Designing a minibinder against the tail fibers protein

A tryptophan in a loop near the start of the tail fibers protein, our target, is the landmark of this binding site. Both a helix and a strand of the starting minibinder touch it. The binder's helix also lies against a helical part of the target, while its third strand pairs with a target strand through backbone hydrogen bonds. All structures and outcomes here come from computation, not from measurement.

Target sequence: MKEFPWNYCANDPDWVTDSNDNIAVARVTRYNMDAEAQHANAKLIAASPALLSALQQLLEIYDDNSGKVWTTSSKRRALDNARAAVNKALGETK

Starting binder: DNAFSEKEIEQIVSMIKFALKGFEIISAGIFKDKKGEDYLELILIEKKNKDSFLIIEFFKEGKKLQQ

The predicted pose of the binder on its target:
Amino acid sequence: MKEFPWNYCANDPDWVTDSNDNIAVARVTRYNMDAEAQHANAKLIAASPALLSALQQLLEIYDDNSGKVWTTSSKRRALDNARAAVNKALGETK
Amino acid sequence: DNAFSEKEIEQIVSMIKFALKGFEIISAGIFKDKKGEDYLELILIEKKNKDSFLIIEFFKEGKKLQQ
């Protein structure tokens, strides 16, 4: 059950869901931690696949010694994906 | 096919370690819920506050959310 993208769902407890918010991929529970900290950590967990994917894509393009030609649009798309992943991790997008 | 593979577990653990740098994973295990379905449980302790824990339960097949 690794449906990508994952989403953050602020309930009690917090949930990480599939793309449609129908299926819980993970449940996040805290002990001796305030709710704001739990929500921030759950957002990071939900964004972790997107962060990994964005990082892998950037490494493929910019740490490449194969001689492959990468288009301007491919480079822009990789940067846009990285920006989106970071925004998601910070709780600025769903 | 509701079991976690070793590769899936390694990927999840790696992503969690990267995303939650302020925490240390102190436990990782596969358990069964009341219906007999596997879930992966990670217990994380905050490095700066050892009394603070996160418990993350990953569901291979997922759980339907209730309204």

Each mutant changes binder residues in the baseline, the best design so far, and is compared with it. Changes carry forward only when a mutant becomes the baseline.

1. We begin with Asp51Ser, Leu54Tyr, Phe58Met and Lys63Val. In the pairing strand, Leu54 rests against target Arg30, Met33 and Asn41, and Phe58 against target Trp6 and Ala26. Loop residues Asp51 and Lys63 make backbone hydrogen bonds to target Asn32 and Ala24, respectively. One would expect this mutant to bind far more weakly than the baseline. No reliable bound arrangement emerges, so contacts cannot tell us which change is responsible.

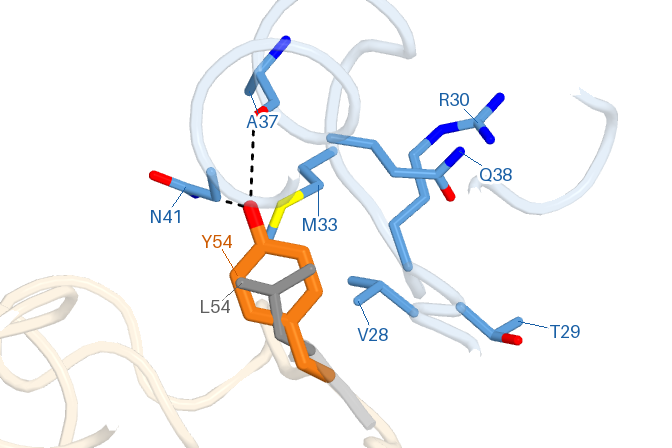
Leu54Tyr, with the old side chain in gray, the new one in orange, and target residues including Arg30, Met33 and Asn41 in blue. The close-ups each come from a single predicted structure, whose polar contacts are dashed; some don't hold up in repeat predictions, and the text doesn't count them.

2. Leu20Tyr alters a loop residue lying against target Asn41, Leu44 and Ile45, and Ser52Asn alters one that hydrogen-bonds to the backbone of target Asn32. Carrying both, the binder is greatly impaired in predicted binding. It cannot be placed with confidence, perhaps because tyrosine is too bulky for the leucine's space.

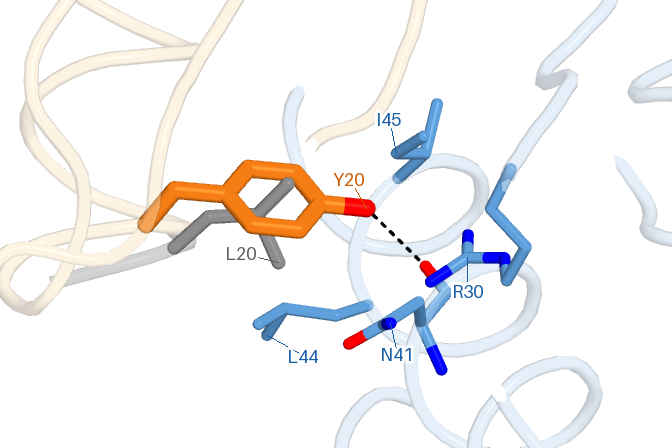
Leu20Tyr beside target Arg30, Asn41, Leu44 and Ile45.

3. Now consider Glu57Tyr, Lys60Phe, Glu61Met and Gly62Val. Glu57 makes a backbone bond and a salt bridge with target Arg27, Lys60 shares a backbone bond with target Met1, and the other two graze target Ile23. Predicted affinity is about level with the baseline, which stays. Tyr57 keeps the backbone bond and lies against the arginine, Val62 meets target Ile23, and the bond to target Met1 disappears. New packing may offset the lost polar contacts.

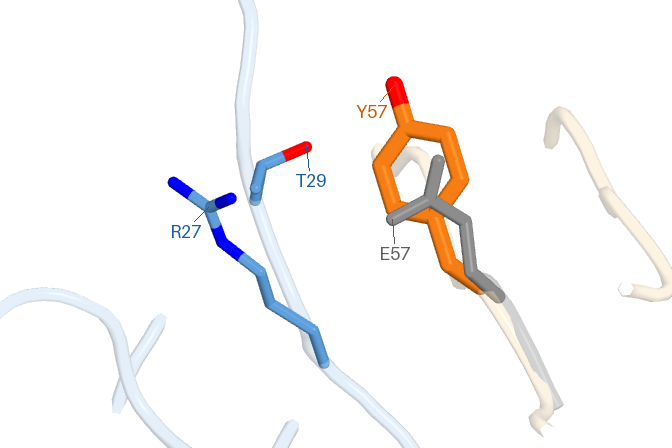
Glu57Tyr beside target Arg27 and Thr29.

4. Phe18Ile alters a helix residue with no stable target contact. With it comes Leu65Phe, at a loop residue that touches target Trp15 and Ala24 and bonds to the backbone of target Asn22. Were the binder to take on both, the predicted result would be improved binding, and this mutant becomes the baseline. Ile18 reaches target Leu52 and Leu55, while Phe65 gives up the backbone bond but covers target Trp15, Thr17, Asn22 and Ala24. Either gain in nonpolar packing could be the reason.

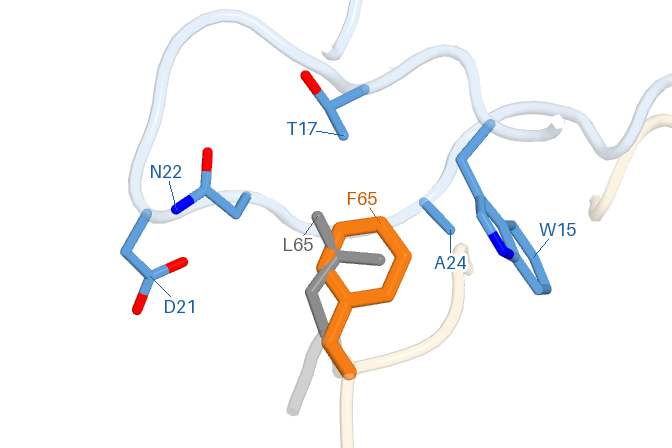
Leu65Phe beside target Trp15, Thr17, Asn22 and Ala24.

5. Phe59Met and Phe65Leu replace two rings that touch target Trp15. Phe59 also lies along target Val25, Ala26 and Arg27. Compared with the baseline, the pair is predicted to reduce affinity. Met59 keeps its backbone bond to target Val25 but packs only against the tryptophan, and Leu65 regains the bond to target Asn22. Broad aromatic rings probably cover this patch better.

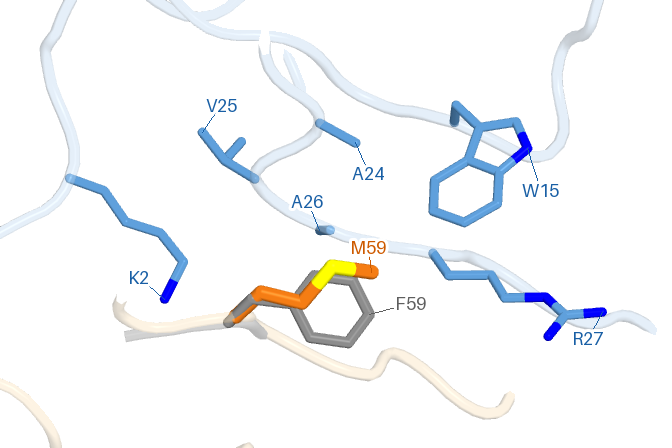
Phe59Met beside target Trp15, Val25, Ala26 and Arg27.

6. Glu8Leu changes a helix residue without a lasting contact, and Lys64Arg a loop residue resting on target Ile23. One would expect weaker binding than with the baseline. Leu8 reaches target Met1, but Arg64 only brushes target Asn22 and Ile23. Looser loop packing may contribute, though the contacts offer no clear explanation.

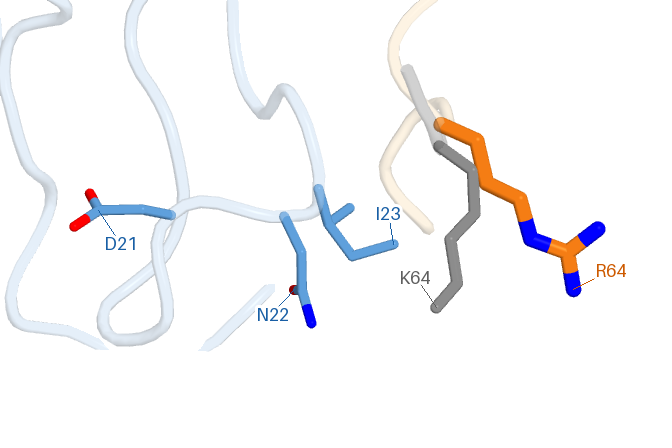
Lys64Arg beside target Asp21, Asn22 and Ile23.

7. Take Asp51Tyr with Ile56Gln. Asp51 bonds through its backbone to target Asn32, and Ile56 extends from the pairing strand to target Ile45. With these changes, the binder is severely impaired in modelled binding. No dependable complex is found. A plausible cause is the polar amide facing a hydrocarbon side chain, although Asp51Tyr may share the blame.

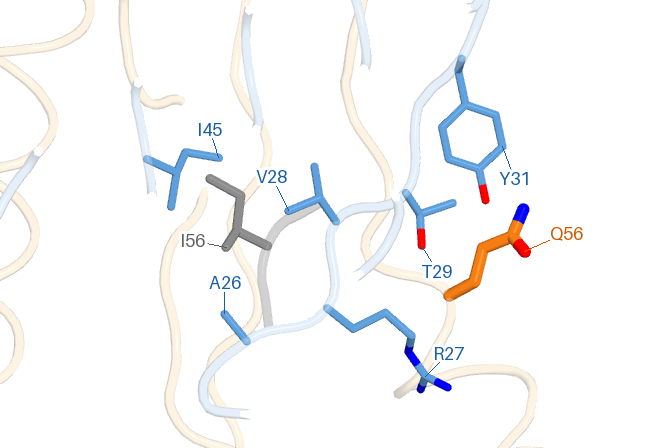
Ile56Gln, laid onto the baseline's pose, near target Val28 and Ile45.

8. This mutant combines Glu8Leu, Ile18Val and Leu20Lys. Glu8 has no steady partner, Ile18 touches target Leu52 and Leu55, and Leu20 touches target Asn41, Leu44 and Ile45. Predicted affinity falls far below the baseline, and the binder's placement is uncertain. Shortening one nonpolar side chain and putting a charge in place of another probably weakens the hold on the target's helical surface.

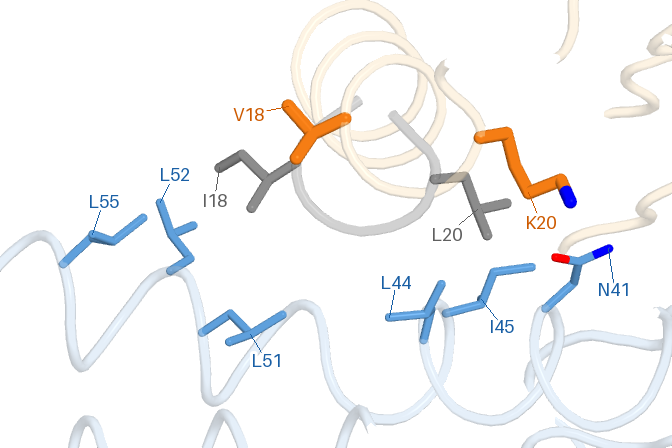
Leu20Lys and Ile18Val near target Asn41, Leu44, Ile45, Leu52 and Leu55.

9. Next come Met15Asp, Phe23Tyr, Asp51Lys and Glu57Trp. From the helix, Met15 nestles among target Phe4, Trp6, Ser48, Pro49 and Leu52. Phe23 touches target Met33 and Asn41, while Asp51 and Glu57 make backbone bonds to target Asn32 and Arg27. Were the binder to adopt all four, the expected result would be a large loss of binding. There is no trustworthy complex to inspect, but burying aspartate's charge in a mostly nonpolar pocket is a likely cost.

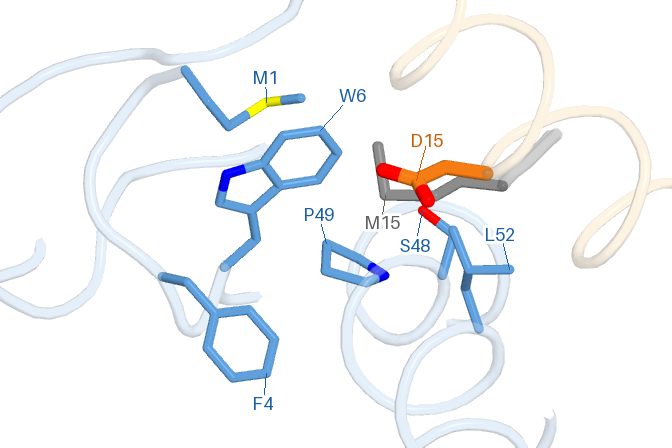
Met15Asp among target Phe4, Trp6, Ser48, Pro49 and Leu52.

10. Ser52Ala, Ile55Val and Phe58Tyr fall in or beside the pairing strand. Ser52 hydrogen-bonds to target Asn32, Ile55 pairs with target Thr29 and touches Tyr31, and Phe58 meets target Trp6 and Ala26. Together they are predicted to roughly preserve affinity, and the baseline stays. The serine's bond is lost, but packing and strand pairing persist, suggesting that this bond is dispensable.

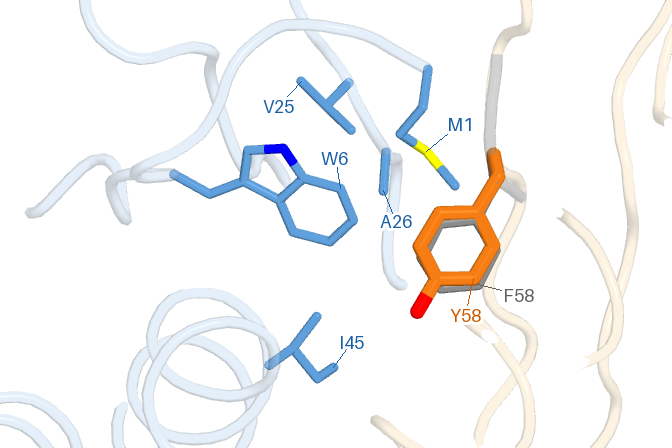
Phe58Tyr beside target Trp6, Ala26 and Ile45.

11. Leu20Trp replaces the leucine against target Asn41, Leu44 and Ile45, and Asp51Arg the aspartate bonded to target Asn32. Carrying these, the binder is much poorer than the baseline in predicted binding. Arg51 keeps the backbone bond, but Trp20 sits on target Ala40 and Asn41, and binder Met15 loses target Trp6, Pro49 and Leu52. The large ring appears to push the binder's helix out of place.

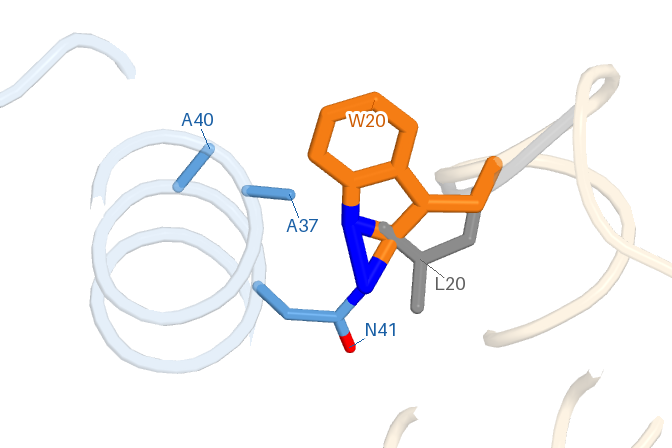
Leu20Trp near target Ala37, Ala40 and Asn41, with the old binder laid onto the new pose.

12. Leu20Arg and Ile56Leu alter two residues that meet target Ile45, one from a loop and one from the strand. One would expect this mutant to bind more weakly than the baseline. Arg20 hydrogen-bonds to target Asn41 and keeps target Leu44 but loses Ile45. Leu56 touches target Val28 and Ile45, while binder Ile55 loses target Tyr31. Arginine's long stem seems only a partial substitute for leucine, though the strand change may also cost something.

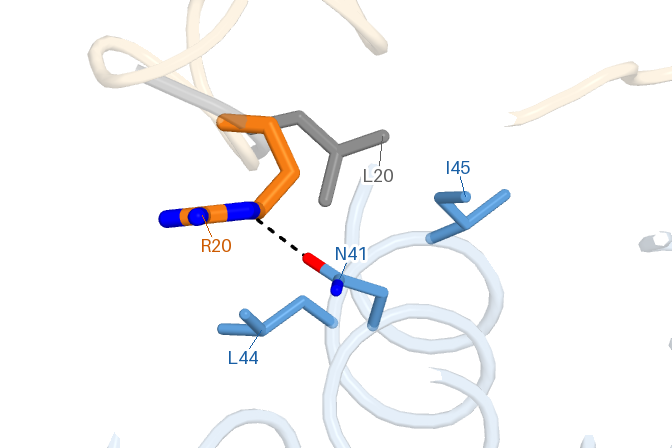
Leu20Arg beside target Asn41, Leu44 and Ile45.

13. Consider Glu8Asp, Phe53Tyr, Ile56Lys and Lys64Ala. Glu8 lacks a regular contact, while Phe53, Ile56 and Lys64 touch target Tyr31, Ile45 and Ile23, respectively. Computed affinity drops steeply from the baseline, with no convincing bound structure. As with glutamine, a polar group at binder position 56 is a reasonable suspect, though it is not tested alone.

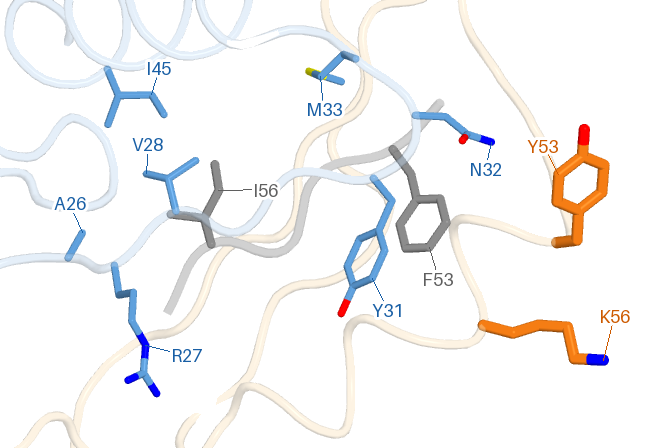
Phe53Tyr and Ile56Lys, laid onto the baseline's pose, near target Val28, Tyr31 and Ile45.

14. Here the changes are Ile16Met, Phe53Tyr and Gln66His. Helix residue Ile16 touches target Ile45, Phe53 both pairs with and leans on target Tyr31, and Gln66 has no stable contact. Were the binder to take these on, the predicted result would be tighter binding, so this becomes the baseline. The changed positions keep the same contacts, and binder Ile56 adds target Val28. That addition also appears in mutants that do not improve, so the contacts leave the gain unexplained.

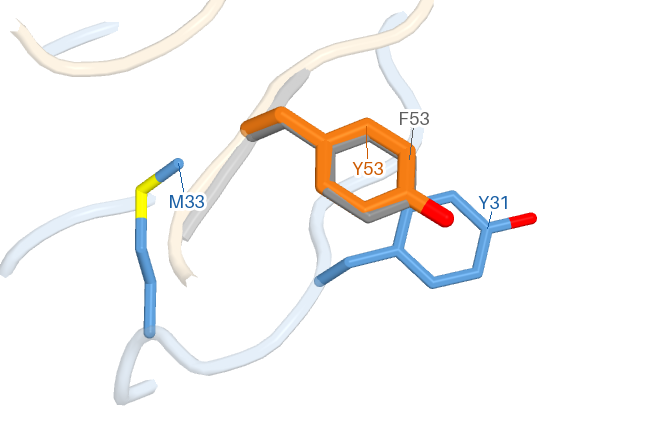
Phe53Tyr beside target Tyr31 and Met33.

15. Ser52Asp replaces the serine bonded to the backbone of target Asn32, and Tyr53Phe removes the hydroxyl from the ring against target Tyr31. The pair is predicted to reduce affinity relative to the baseline. Both positions keep their packing, but the serine's bond goes and binder Leu20 loses target Asn41. Since alanine is tolerated at position 52, the added charge or the missing tyrosine hydroxyl seems a likelier cause than the lost bond.

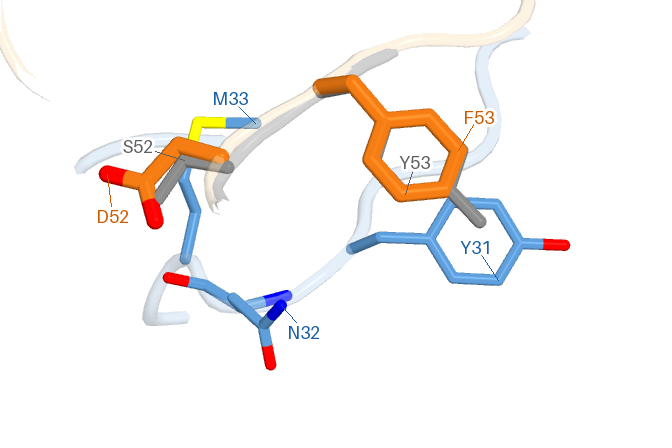
Tyr53Phe and Ser52Asp beside target Tyr31, Asn32 and Met33.

16. Leu54Arg and Ile56Trp alter one face of the pairing strand. Leu54 contacts target Arg30, Met33 and Asn41, and Ile56 contacts target Val28 and Ile45. One would expect far weaker binding than with the baseline. The binder finds no well-defined position. Arginine may be repelled by target Arg30, and tryptophan may overfill the isoleucine's space.

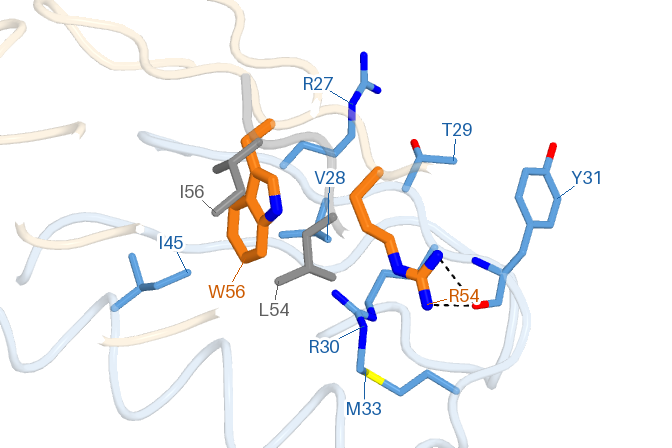
Leu54Arg and Ile56Trp near target Val28, Arg30, Met33 and Ile45.

17. Now take Ser5Thr, Gln11Arg, Met16Ile and Lys64Asn. Ser5 has no lasting contact, Gln11 grazes target Leu52, Met16 rests on target Ile45, and Lys64 brushes target Asn22 and Ile23. Carrying these, the binder is essentially unchanged in predicted binding, and the baseline stays. The four positions keep their contacts, while binder Ser14 gains target Leu52 and binder Phe58 gains target Met1. Position 16 appears to accept either nonpolar side chain.

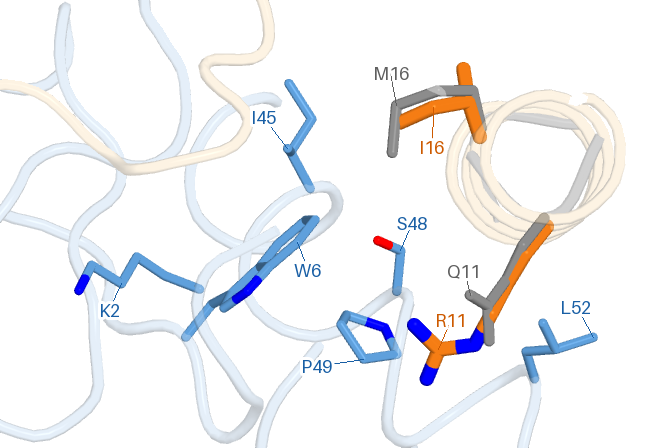
Met16Ile and Gln11Arg near target Trp6, Ile45 and Leu52.

18. This mutant carries Glu6Lys, Gln11Lys, Lys21Pro and Lys64Pro. Glu6 and Lys21 have no steady target partners, Gln11 skims target Leu52, and Lys64 skims target Asn22 and Ile23. Predicted affinity rises, and the mutant becomes the baseline. Lys11 settles against target Phe4 and Leu52, the other changed positions gain nothing, and binder Phe23 loses target Asn41. Lysine's hydrocarbon stem may add packing and the prolines may stiffen their loops, but no change is isolated.

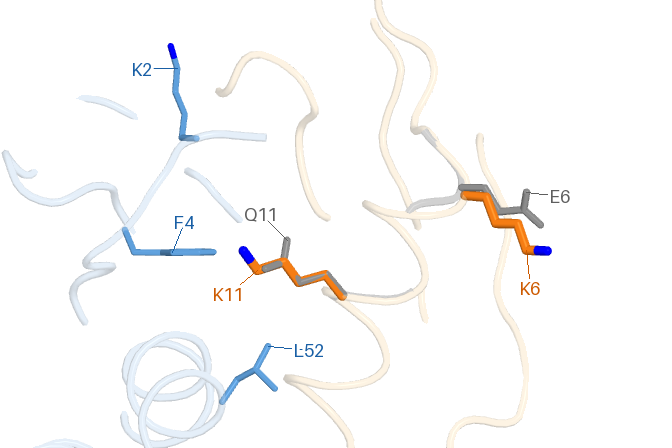
Gln11Lys and Glu6Lys with target Lys2, Phe4 and Leu52.

Mutant 18 is the best design overall and is predicted to bind far better than the starting binder. It carries Glu6Lys, Gln11Lys, Ile16Met, Phe18Ile, Lys21Pro, Phe53Tyr, Lys64Pro, Leu65Phe and Gln66His.

Final binder: DNAFSKKEIEKIVSMMKIALPGFEIISAGIFKDKKGEDYLELILIEKKNKDSYLIIEFFKEGKPFHQ

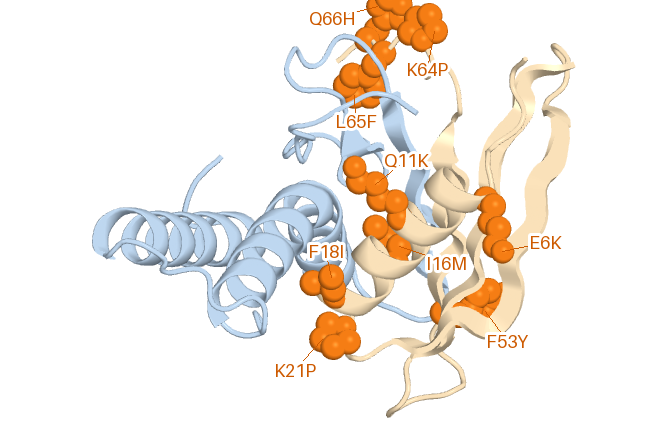
The whole final complex, with the target in pale blue, the binder in pale orange, and side chains that differ from the start as orange spheres.

What does this target want? Every mutant combines changes, so preferences at single positions are inferences. The predictions favor a binder strand, residues 53 to 59, paired with the target backbone from Tyr31 to Val25. Medium aliphatic side chains suit binder positions 54 and 56. Aromatic rings suit position 53 against target Tyr31, possibly best as tyrosine, position 58 against target Trp6, and positions 59 and 65 around target Trp15.

Along the binder's helix and the loop after it, the predictions favor nonpolar packing: Met15 in the pocket by target Trp6, methionine or isoleucine at 16, Ile18 against target Leu52 and Leu55, and Leu20 against target Leu44 and Ile45. Binder Lys11 may extend this surface to target Phe4.

The predictions disfavor aromatic or charged residues at binder positions 20 and 54, polar or oversized ones at 56, and aspartate at 15 and perhaps 52. Asp51 is prudent to keep, since every mutant replacing it fares far worse, though always alongside another suspect change. The salt bridge at 57 and the serine hydrogen bond at 52 appear replaceable, provided strand pairing and close packing remain.